Student: The target is a cupin 2 conserved barrel domain protein from Actinomycetes, with this sequence: MIPAAARTDTRGNDVTEPHQGAGPVVIPAEQLRLPGGRTLRFEGKDHGSGVSFFLVISNPGEGPALHRHPYTETWSVLEGEATIRIGDEDVVAHAGDTTVVPPDTWHAFTNTGDGDLRMMCIHASPVMLQDDHPAP

The starting design is an 81-residue minibinder: SSRREQELIEGVEELLAIVEEYIEEGMYEELLKYLEELRDFVKRAIGPSSMPAEEREDQKIYLKIVEKLIEMVKELIKEQQ

Computed backbone of the complex, before any changes:
């Protein structure tokens, strides 16, 4: 994770070296946030975790292109409404809902609400892998 | 401007402020390392992605800016030698 210009020290401050200390590690959200955007990205291999995730924050009408992974992806809607494509099925999910995408299954989603969609997208792998759909 | 455009602009402004700070402190090698790590972080995110397609395109623009800054800082380092 890339730190701001501040130096790494005890908690939440970064330099060129990873923080070393006793006790649990807290990774500030700002260190996971993609610059110039709102999405957070966490790849588990960088942090000793068995999972990876995106915390997506989307404007109305936005969403990823159709894609798939060789592992499951679990979606938890934290705010708003998403219309979800999993294989040939479309479903609508709202805040509090959870959806599971099986391995090797084409999927996408779109913010079909009128405000922010906030969704936790958990990849069941410490390494992120993806096939993009071969669109016409 | 749209919210997405505003987020990109703010991200670039934050980047340039950081770059200015390093330059004012004469920390050119540290700046280069910071920029290279930032480039790698953004580049990895542009690959496999659940982010909106529109944000993914903004990240590509951001990446180009970082890559240009890396080139410029490398030239500054050579001039200090």
């Amino acid at each position: 994770m890339i730190p701001a210009a501040a130096r790494t020290d005890t908690r939440g401050n970064d330099v060129t070296e990873p923080h070393q200390g006793a006790g649990p590690v807290v990774i500030p959200a700002e260190q996971l946030r993609l610059p110039g955007g709102r999405t957070l990205r966490f790849e588990g291999k960088d942090h000793g975790s068995g999972v990876s995730f995106f915390l997506v924050i989307s404007n109305p009408g936005e969403g990823p292109a159709l894609h798939r992974h060789p592992y499951t992806e679990t979606w938890s809607v934290l705010e708003g409404e998403a219309t979800i494509r999993i294989g040939d099925e479309d479903v609508v999910a709202h805040a509090g809902d959870t959806t599971v995408v099986p391995p090797d299954t084409w999927h996408a989603f779109t913010n079909t609400g009128d405000g922010d969609l906030r969704m936790m997208c958990i990849h069941a792998s410490p390494v992120m892998l993806q096939d993009d759909h071969p669109a016409p | 401007s749209s919210r997405r455009e505003q987020e990109l602009i703010e991200g670039v402004e934050e980047l340039l402020a950081i770059v200015e700070e390093y330059i004012e402190e004469g920390m050119y090698e540290e700046l280069l390392k910071y920029l290279e790590e930032l480039r790698d972080f953004v580049k990895r995110a542009i690959g496999p992605s659940s982010m909106p397609a529109e944000e993914r395109e903004d990240q590509k623009i951001y990446l180009k800016i970082v890559e240009k800054l890396i080139e410029m800082v490398k030239e500054l380092i050579k001039e200090q030698q």

How does it sit on the target?

Tutor: Every structure and effect on binding here is a computational prediction, not a measurement. The binder has three helices. Its Phe41, on the second, rests against target Ile2 and the stretch from Leu32 to Pro35. The following loop reaches target Phe54, Val56 and Gln130. On the third helix, Glu55 hydrogen-bonds to target Arg38 and Thr39, while the first helix supplies salt bridges.

Student: What happens with Lys33Gly and Ser50His in the binder?

Tutor: Lys33, on the second helix, has no lasting contact. Ser50, in the loop, touches target Phe54 and Cys121 and hydrogen-bonds to Glu73. Predicted affinity is much lower, with no reliable pose. Histidine may crowd the site, or glycine may weaken the helix. The starting sequence remains the working design.

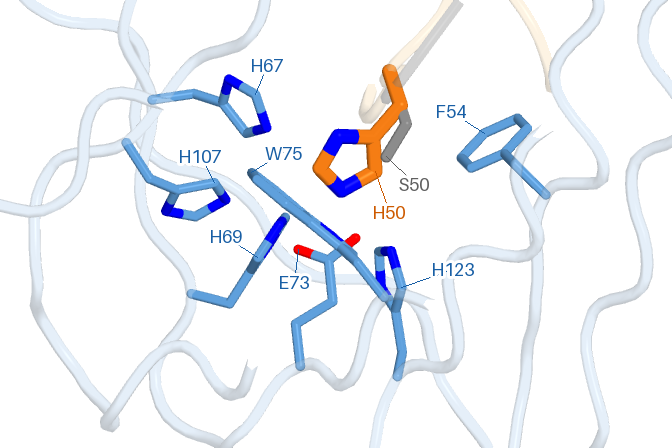
Ser50His near target Phe54 and Glu73, with the old side chain gray, the new one orange and target residues blue. Here and below, any dashes link polar atoms that lie close in one sampled model; only those that persist from model to model count as bonds in the text.

Student: What about Pro48Thr with Ser50Gly?

Tutor: Pro48 lies against target Met128, Leu129 and Gln130, and Ser50 sits as before. This candidate comes out ahead in the prediction and becomes the working design. Thr48 still touches target Met128 and adds a hydrogen bond to Arg41, while Gly50 only grazes the surface. The new bond or a more pliable loop could explain the gain.

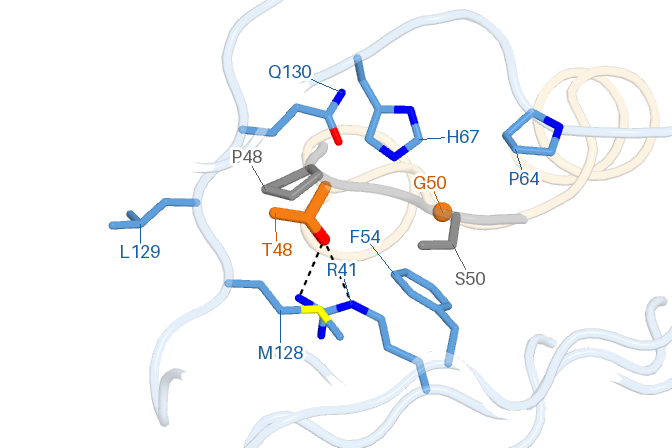
Ser50Gly and Pro48Thr with target Arg41, Phe54 and Met128.

Student: How do Leu8Gln and Tyr62Asp fare?

Tutor: Leu8, on the first helix, brushes target Gly36, and Tyr62, on the third, leans on target Pro35. The pair is expected to reduce affinity sharply and is dropped. Both new residues make only glancing contact, and binder Phe41 also loses Pro35. Aromatic rings pack well against proline, so uncovering it is a plausible cost.

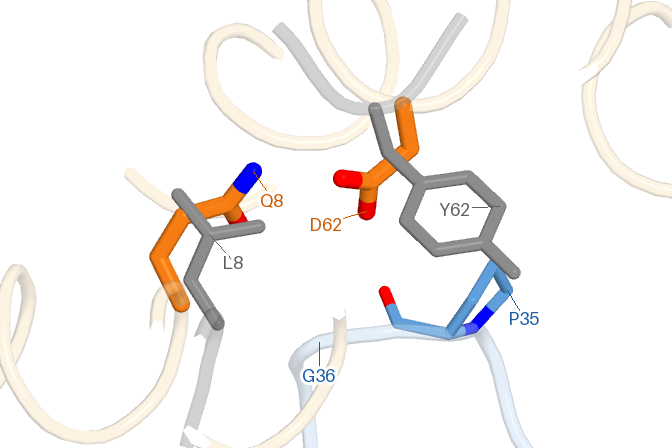
Tyr62Asp and Leu8Gln beside target Pro35 and Gly36.

Student: And Ala45Glu with Glu54His?

Tutor: Ala45, on the second helix, touches target Leu34. Glu54, on the third, lies against target Glu62 despite their like charges. The mutations are predicted to be very harmful, and the binder cannot be placed with confidence. A carboxylate beside the hydrophobic leucine may outweigh any relief of repulsion.

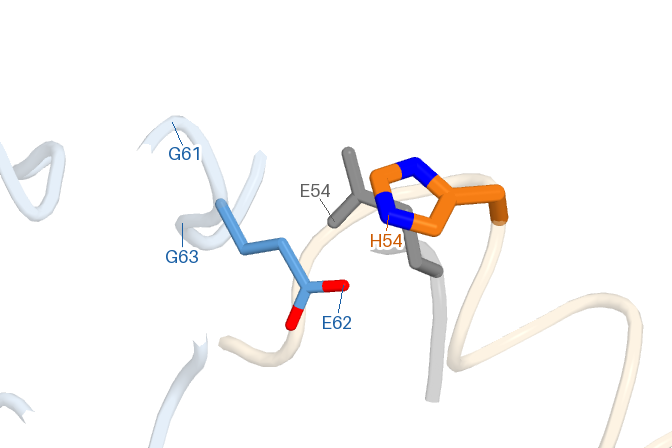
Glu54His, overlaid on the earlier pose, near target Gly61, Glu62 and Gly63.

Student: What do Glu14Met and Pro52Asn do?

Tutor: Glu14, on the first helix, is near the similarly charged target Glu30. Pro52, in the loop, fits against target Val56, Ser58 and Gly63. This candidate comes out far behind in the prediction. Both replacements merely skim the target, and binder Glu55 loses its bonds to the backbone of target Arg38 and Thr39. Proline's rigidity may help position the start of the third helix.

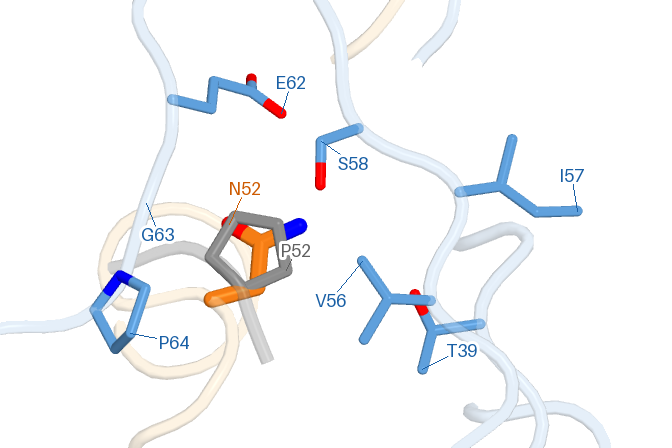
Pro52Asn among target Val56, Ser58 and Gly63.

Student: Suppose Tyr22Phe, Ser49Gly and Met51Phe come together.

Tutor: Tyr22, on the first helix, hydrogen-bonds to the backbone of target Ala6. In the loop, the Ser49 backbone bonds to target Gln130, and Met51 touches target Leu34 and Phe54. The set is expected to enhance affinity and joins the working design.

Phe22 now rests on target Ile2 and Ala6. Gly49 keeps the Gln130 bond, and Gly50 gains its own. Phe51 meets target Thr39 as well as Leu34 and Phe54. Its ring probably fills this largely hydrophobic patch better, with the glycines letting the backbone settle, though no single mutation can take the credit.

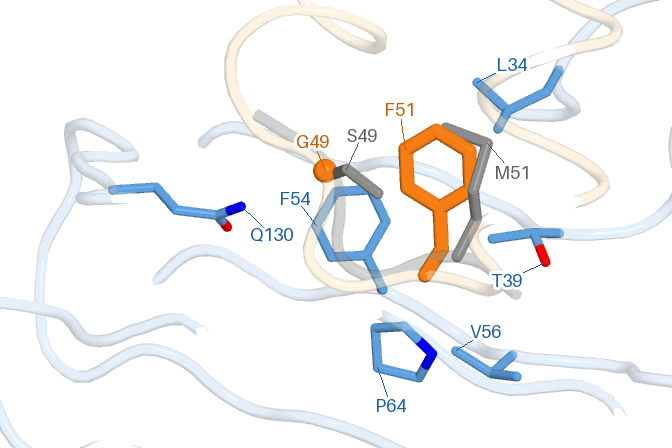
Met51Phe and Ser49Gly with target Leu34, Thr39, Phe54 and Gln130.

Student: What about Ala17Ser and Glu25Ala, on the first helix?

Tutor: Ala17 has no persistent contact, and Glu25 just reaches target Ile2. The pair is predicted to be neutral and is not kept. Neither new residue engages the target. Binder Phe22 loses its packing on target Ile2 and Ala6, which suggests that those contacts contribute little.

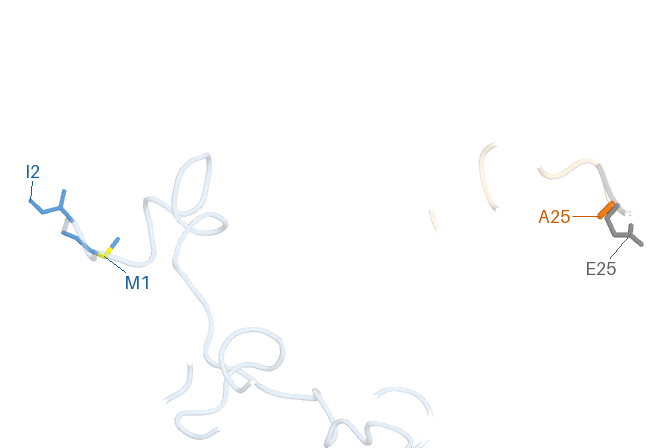
Glu25Ala near target Met1 and Ile2.

Student: And Ile46Val with Gln80Ser?

Tutor: These sit on the second and third helices, without regular target partners. Predicted affinity is about the same, so the working design stands. The replacements find no partners either. The bond from binder Gly50 to target Gln130 disappears, so it seems dispensable.

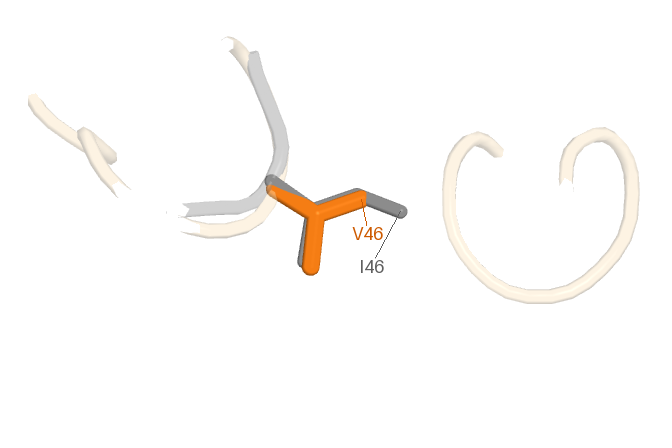
Ile46Val, with no target residue near enough to draw.

Student: What follows from Phe41Ser and Thr48Glu?

Tutor: Phe41 covers target Leu32 through Pro35, while Thr48 bonds to target Arg41 and touches Met128. The combination is predicted to be strongly deleterious. Ser41 no longer holds the target. Glu48 forms a salt bridge with target Arg41 and touches Phe54 and Met128, but also approaches the negative Glu43. Losing the ring's broad contact is a likely cause, and repulsion may add to it.

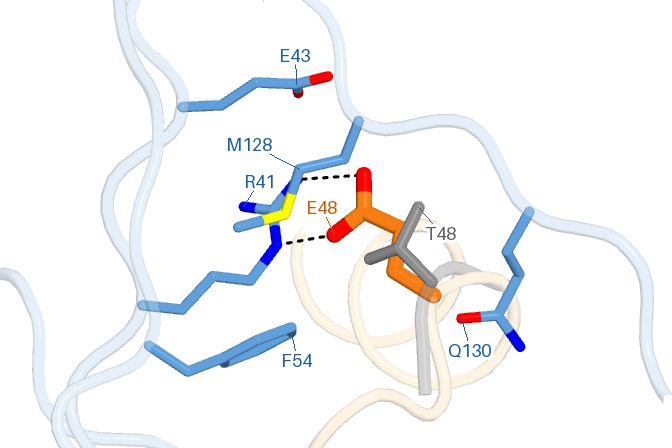
Thr48Glu with target Arg41, Glu43, Phe54 and Met128.

Student: How about Arg3Tyr, Phe51Thr and Pro52His?

Tutor: Arg3, on the first helix, pairs with target Asp116 and lies near the positive Arg38. Phe51 occupies its patch, and Pro52 touches target Val56 and Gly63. Predicted affinity is far lower. Tyr3 lies on target Asn59 and Pro60, Thr51 only grazes target Pro64 and Ala65, and His52 meets target Gly63 and Pro64. Backbone bonds to target Gln130 and Gly63 vanish, suggesting that the loop has slipped from its seat.

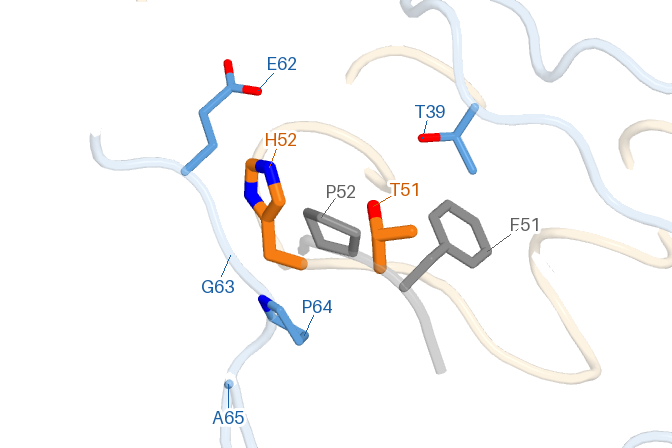
Pro52His and Phe51Thr near target Gly63, Pro64 and Ala65, with the old binder overlaid on the new pose.

Student: What happens with Glu14Lys and Glu55Ser?

Tutor: Glu14 forms a salt bridge with target Arg33, near Glu30. Glu55 touches target Leu34 and bonds to the backbone of Arg38 and Thr39, plus the Thr39 side chain. The candidate falls far behind in the prediction, without a trustworthy pose. Serine is probably too short to make those bonds, and lysine may repel target Arg33.

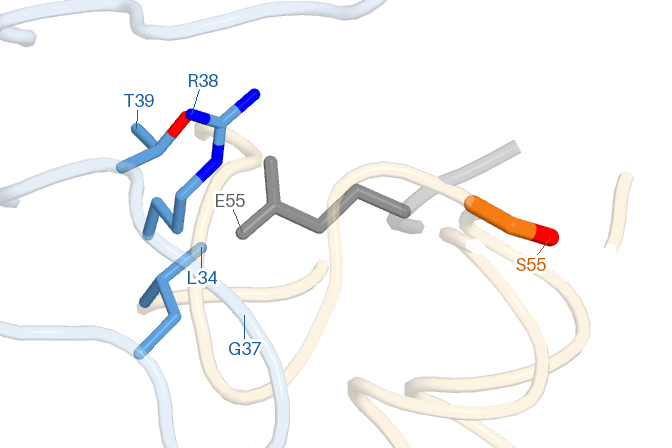
Glu55Ser, overlaid on the earlier pose, beside target Leu34, Arg38 and Thr39.

Student: And Val42Phe with Pro52Tyr?

Tutor: Val42, on the second helix, touches target Pro35, and Pro52 sits against target Val56 and Gly63. This pair is expected to reduce affinity greatly. No dependable arrangement emerges, so contacts cannot explain it, but either ring may be too bulky for its site.

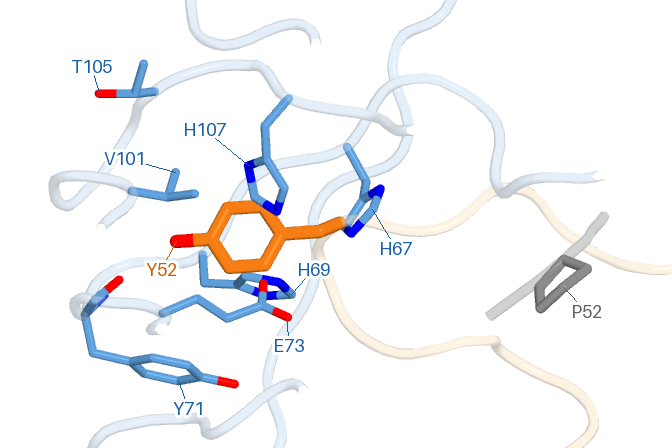
Pro52Tyr, overlaid on the earlier pose, near target His67, His69 and Glu73.

Student: What about Glu7Leu and Glu21Gln, on the first helix?

Tutor: Glu7 lies along target Arg38 and forms a salt bridge with it, while Glu21 has no stable partner. The mutations are predicted to be harmless, but offer no gain and are not carried forward. Leu7 still touches Arg38, and Gln21 reaches target Ile2. That salt bridge appears replaceable, perhaps because packing compensates.

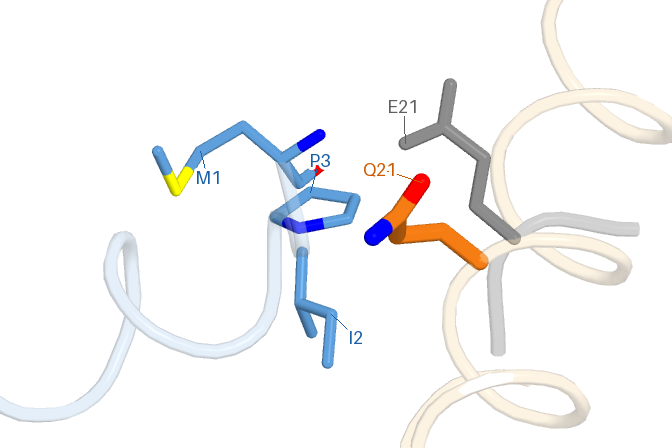
Glu21Gln beside target Met1, Ile2 and Pro3.

Student: How do Phe41Arg, Phe51Asn and Glu55Lys fare?

Tutor: The original residues all touch target Leu34, and Glu55 also bonds to target Arg38 and Thr39. Together the mutations are predicted to be highly deleterious, leaving the placement uncertain. Polar replacements likely suit the hydrophobic surface poorly, and lysine's charged amine cannot accept hydrogen bonds as glutamate does.

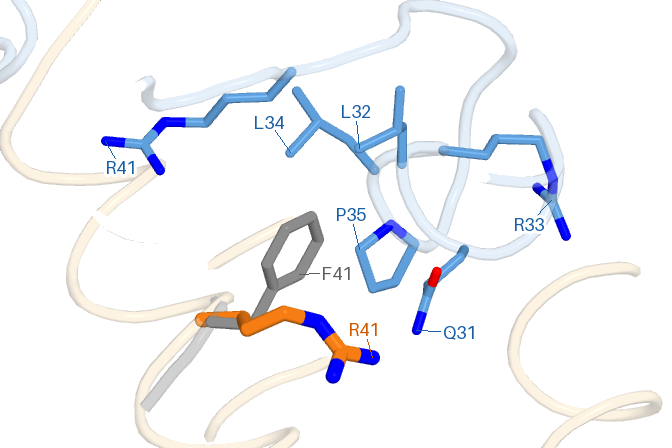
Phe41Arg with target Leu32, Arg33, Leu34 and Pro35.

Student: What do Phe51Asp and Gln59Trp do?

Tutor: Phe51 contacts target Leu34, Thr39 and Phe54. Gln59, on the third helix, touches target Leu34 and bonds to the Pro35 backbone. Predicted affinity is much lower, with no convincing pose. Burying aspartate would probably be costly, and tryptophan may not fit where glutamine bonds.

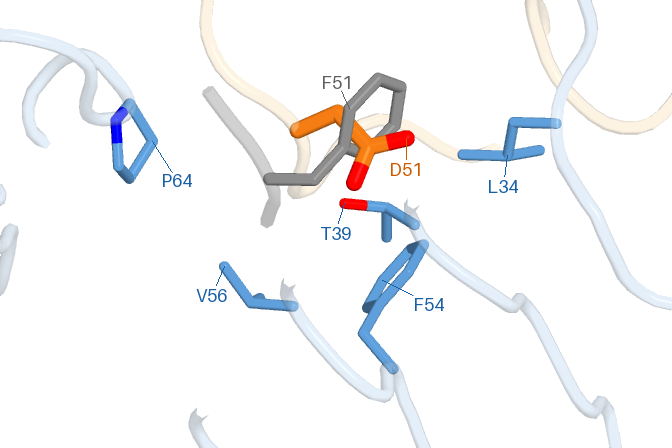
Phe51Asp among target Leu34, Thr39 and Phe54.

Student: And Gly47Leu, Gly50Ser and Phe51Thr?

Tutor: Gly47, ending the second helix, brushes target Gln130, to which the Gly50 backbone bonds. Phe51 sits as before. This candidate comes out far behind in the prediction. Leu47 adds little contact, Ser50 touches target Phe54, and Thr51 keeps target Thr39 and Phe54 but misses Leu34. Binder Pro52 loses target Val56, and binder Glu55 loses Leu34 and its bond to Arg38. Threonine may underfill the patch, while replacing the glycines may distort the loop.

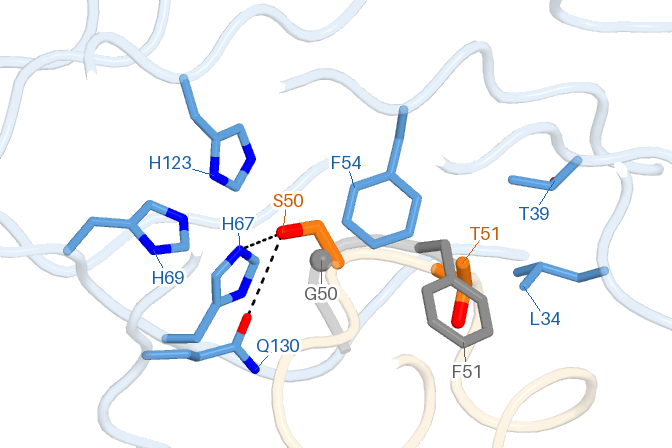
Gly50Ser and Phe51Thr with target Leu34, Thr39, Phe54 and Gln130.

Student: Which design is best overall?

Tutor: The one carrying Tyr22Phe, Pro48Thr, Ser49Gly, Ser50Gly and Met51Phe: SSRREQELIEGVEELLAIVEEFIEEGMYEELLKYLEELRDFVKRAIGTGGFPAEEREDQKIYLKIVEKLIEMVKELIKEQQ

Its predicted affinity is far higher than that of the starting design, and its interface is modelled with confidence.

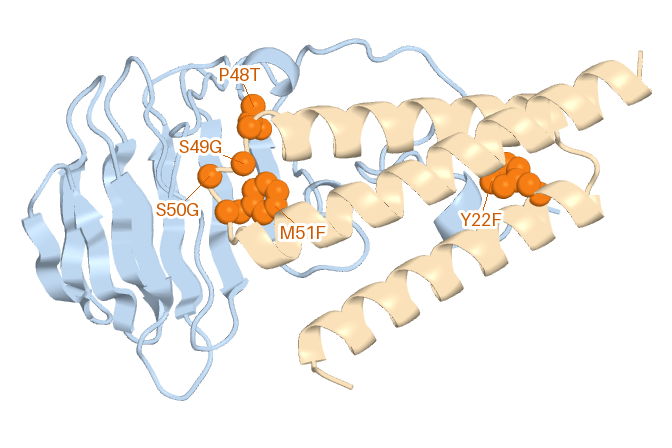
The final complex, with the target pale blue, the binder pale orange and side chains that differ from the start as orange spheres.

Student: So what does this target want from a binder?

Tutor: The predictions favor aromatic cover around target Leu34, Pro35 and Phe54, supplied by binder Phe41, Phe51 and Tyr62. In the binder's loop, they favor threonine at 48 to bond with target Arg41, glycines at 49 and 50, and proline at 52. Binder Glu55 and Gln59 provide polar side chains long enough to bond to the target's backbone. Binder positions 7, 17, 21, 25, 46 and 80 appear more tolerant.

Because the mutations come in groups, each individual role is an inference. Still, the predictions argue against small or polar replacements for those aromatic rings, added bulk at binder positions 42, 50 and 52, a negative charge at 45, and shortening Glu55 or reversing its charge.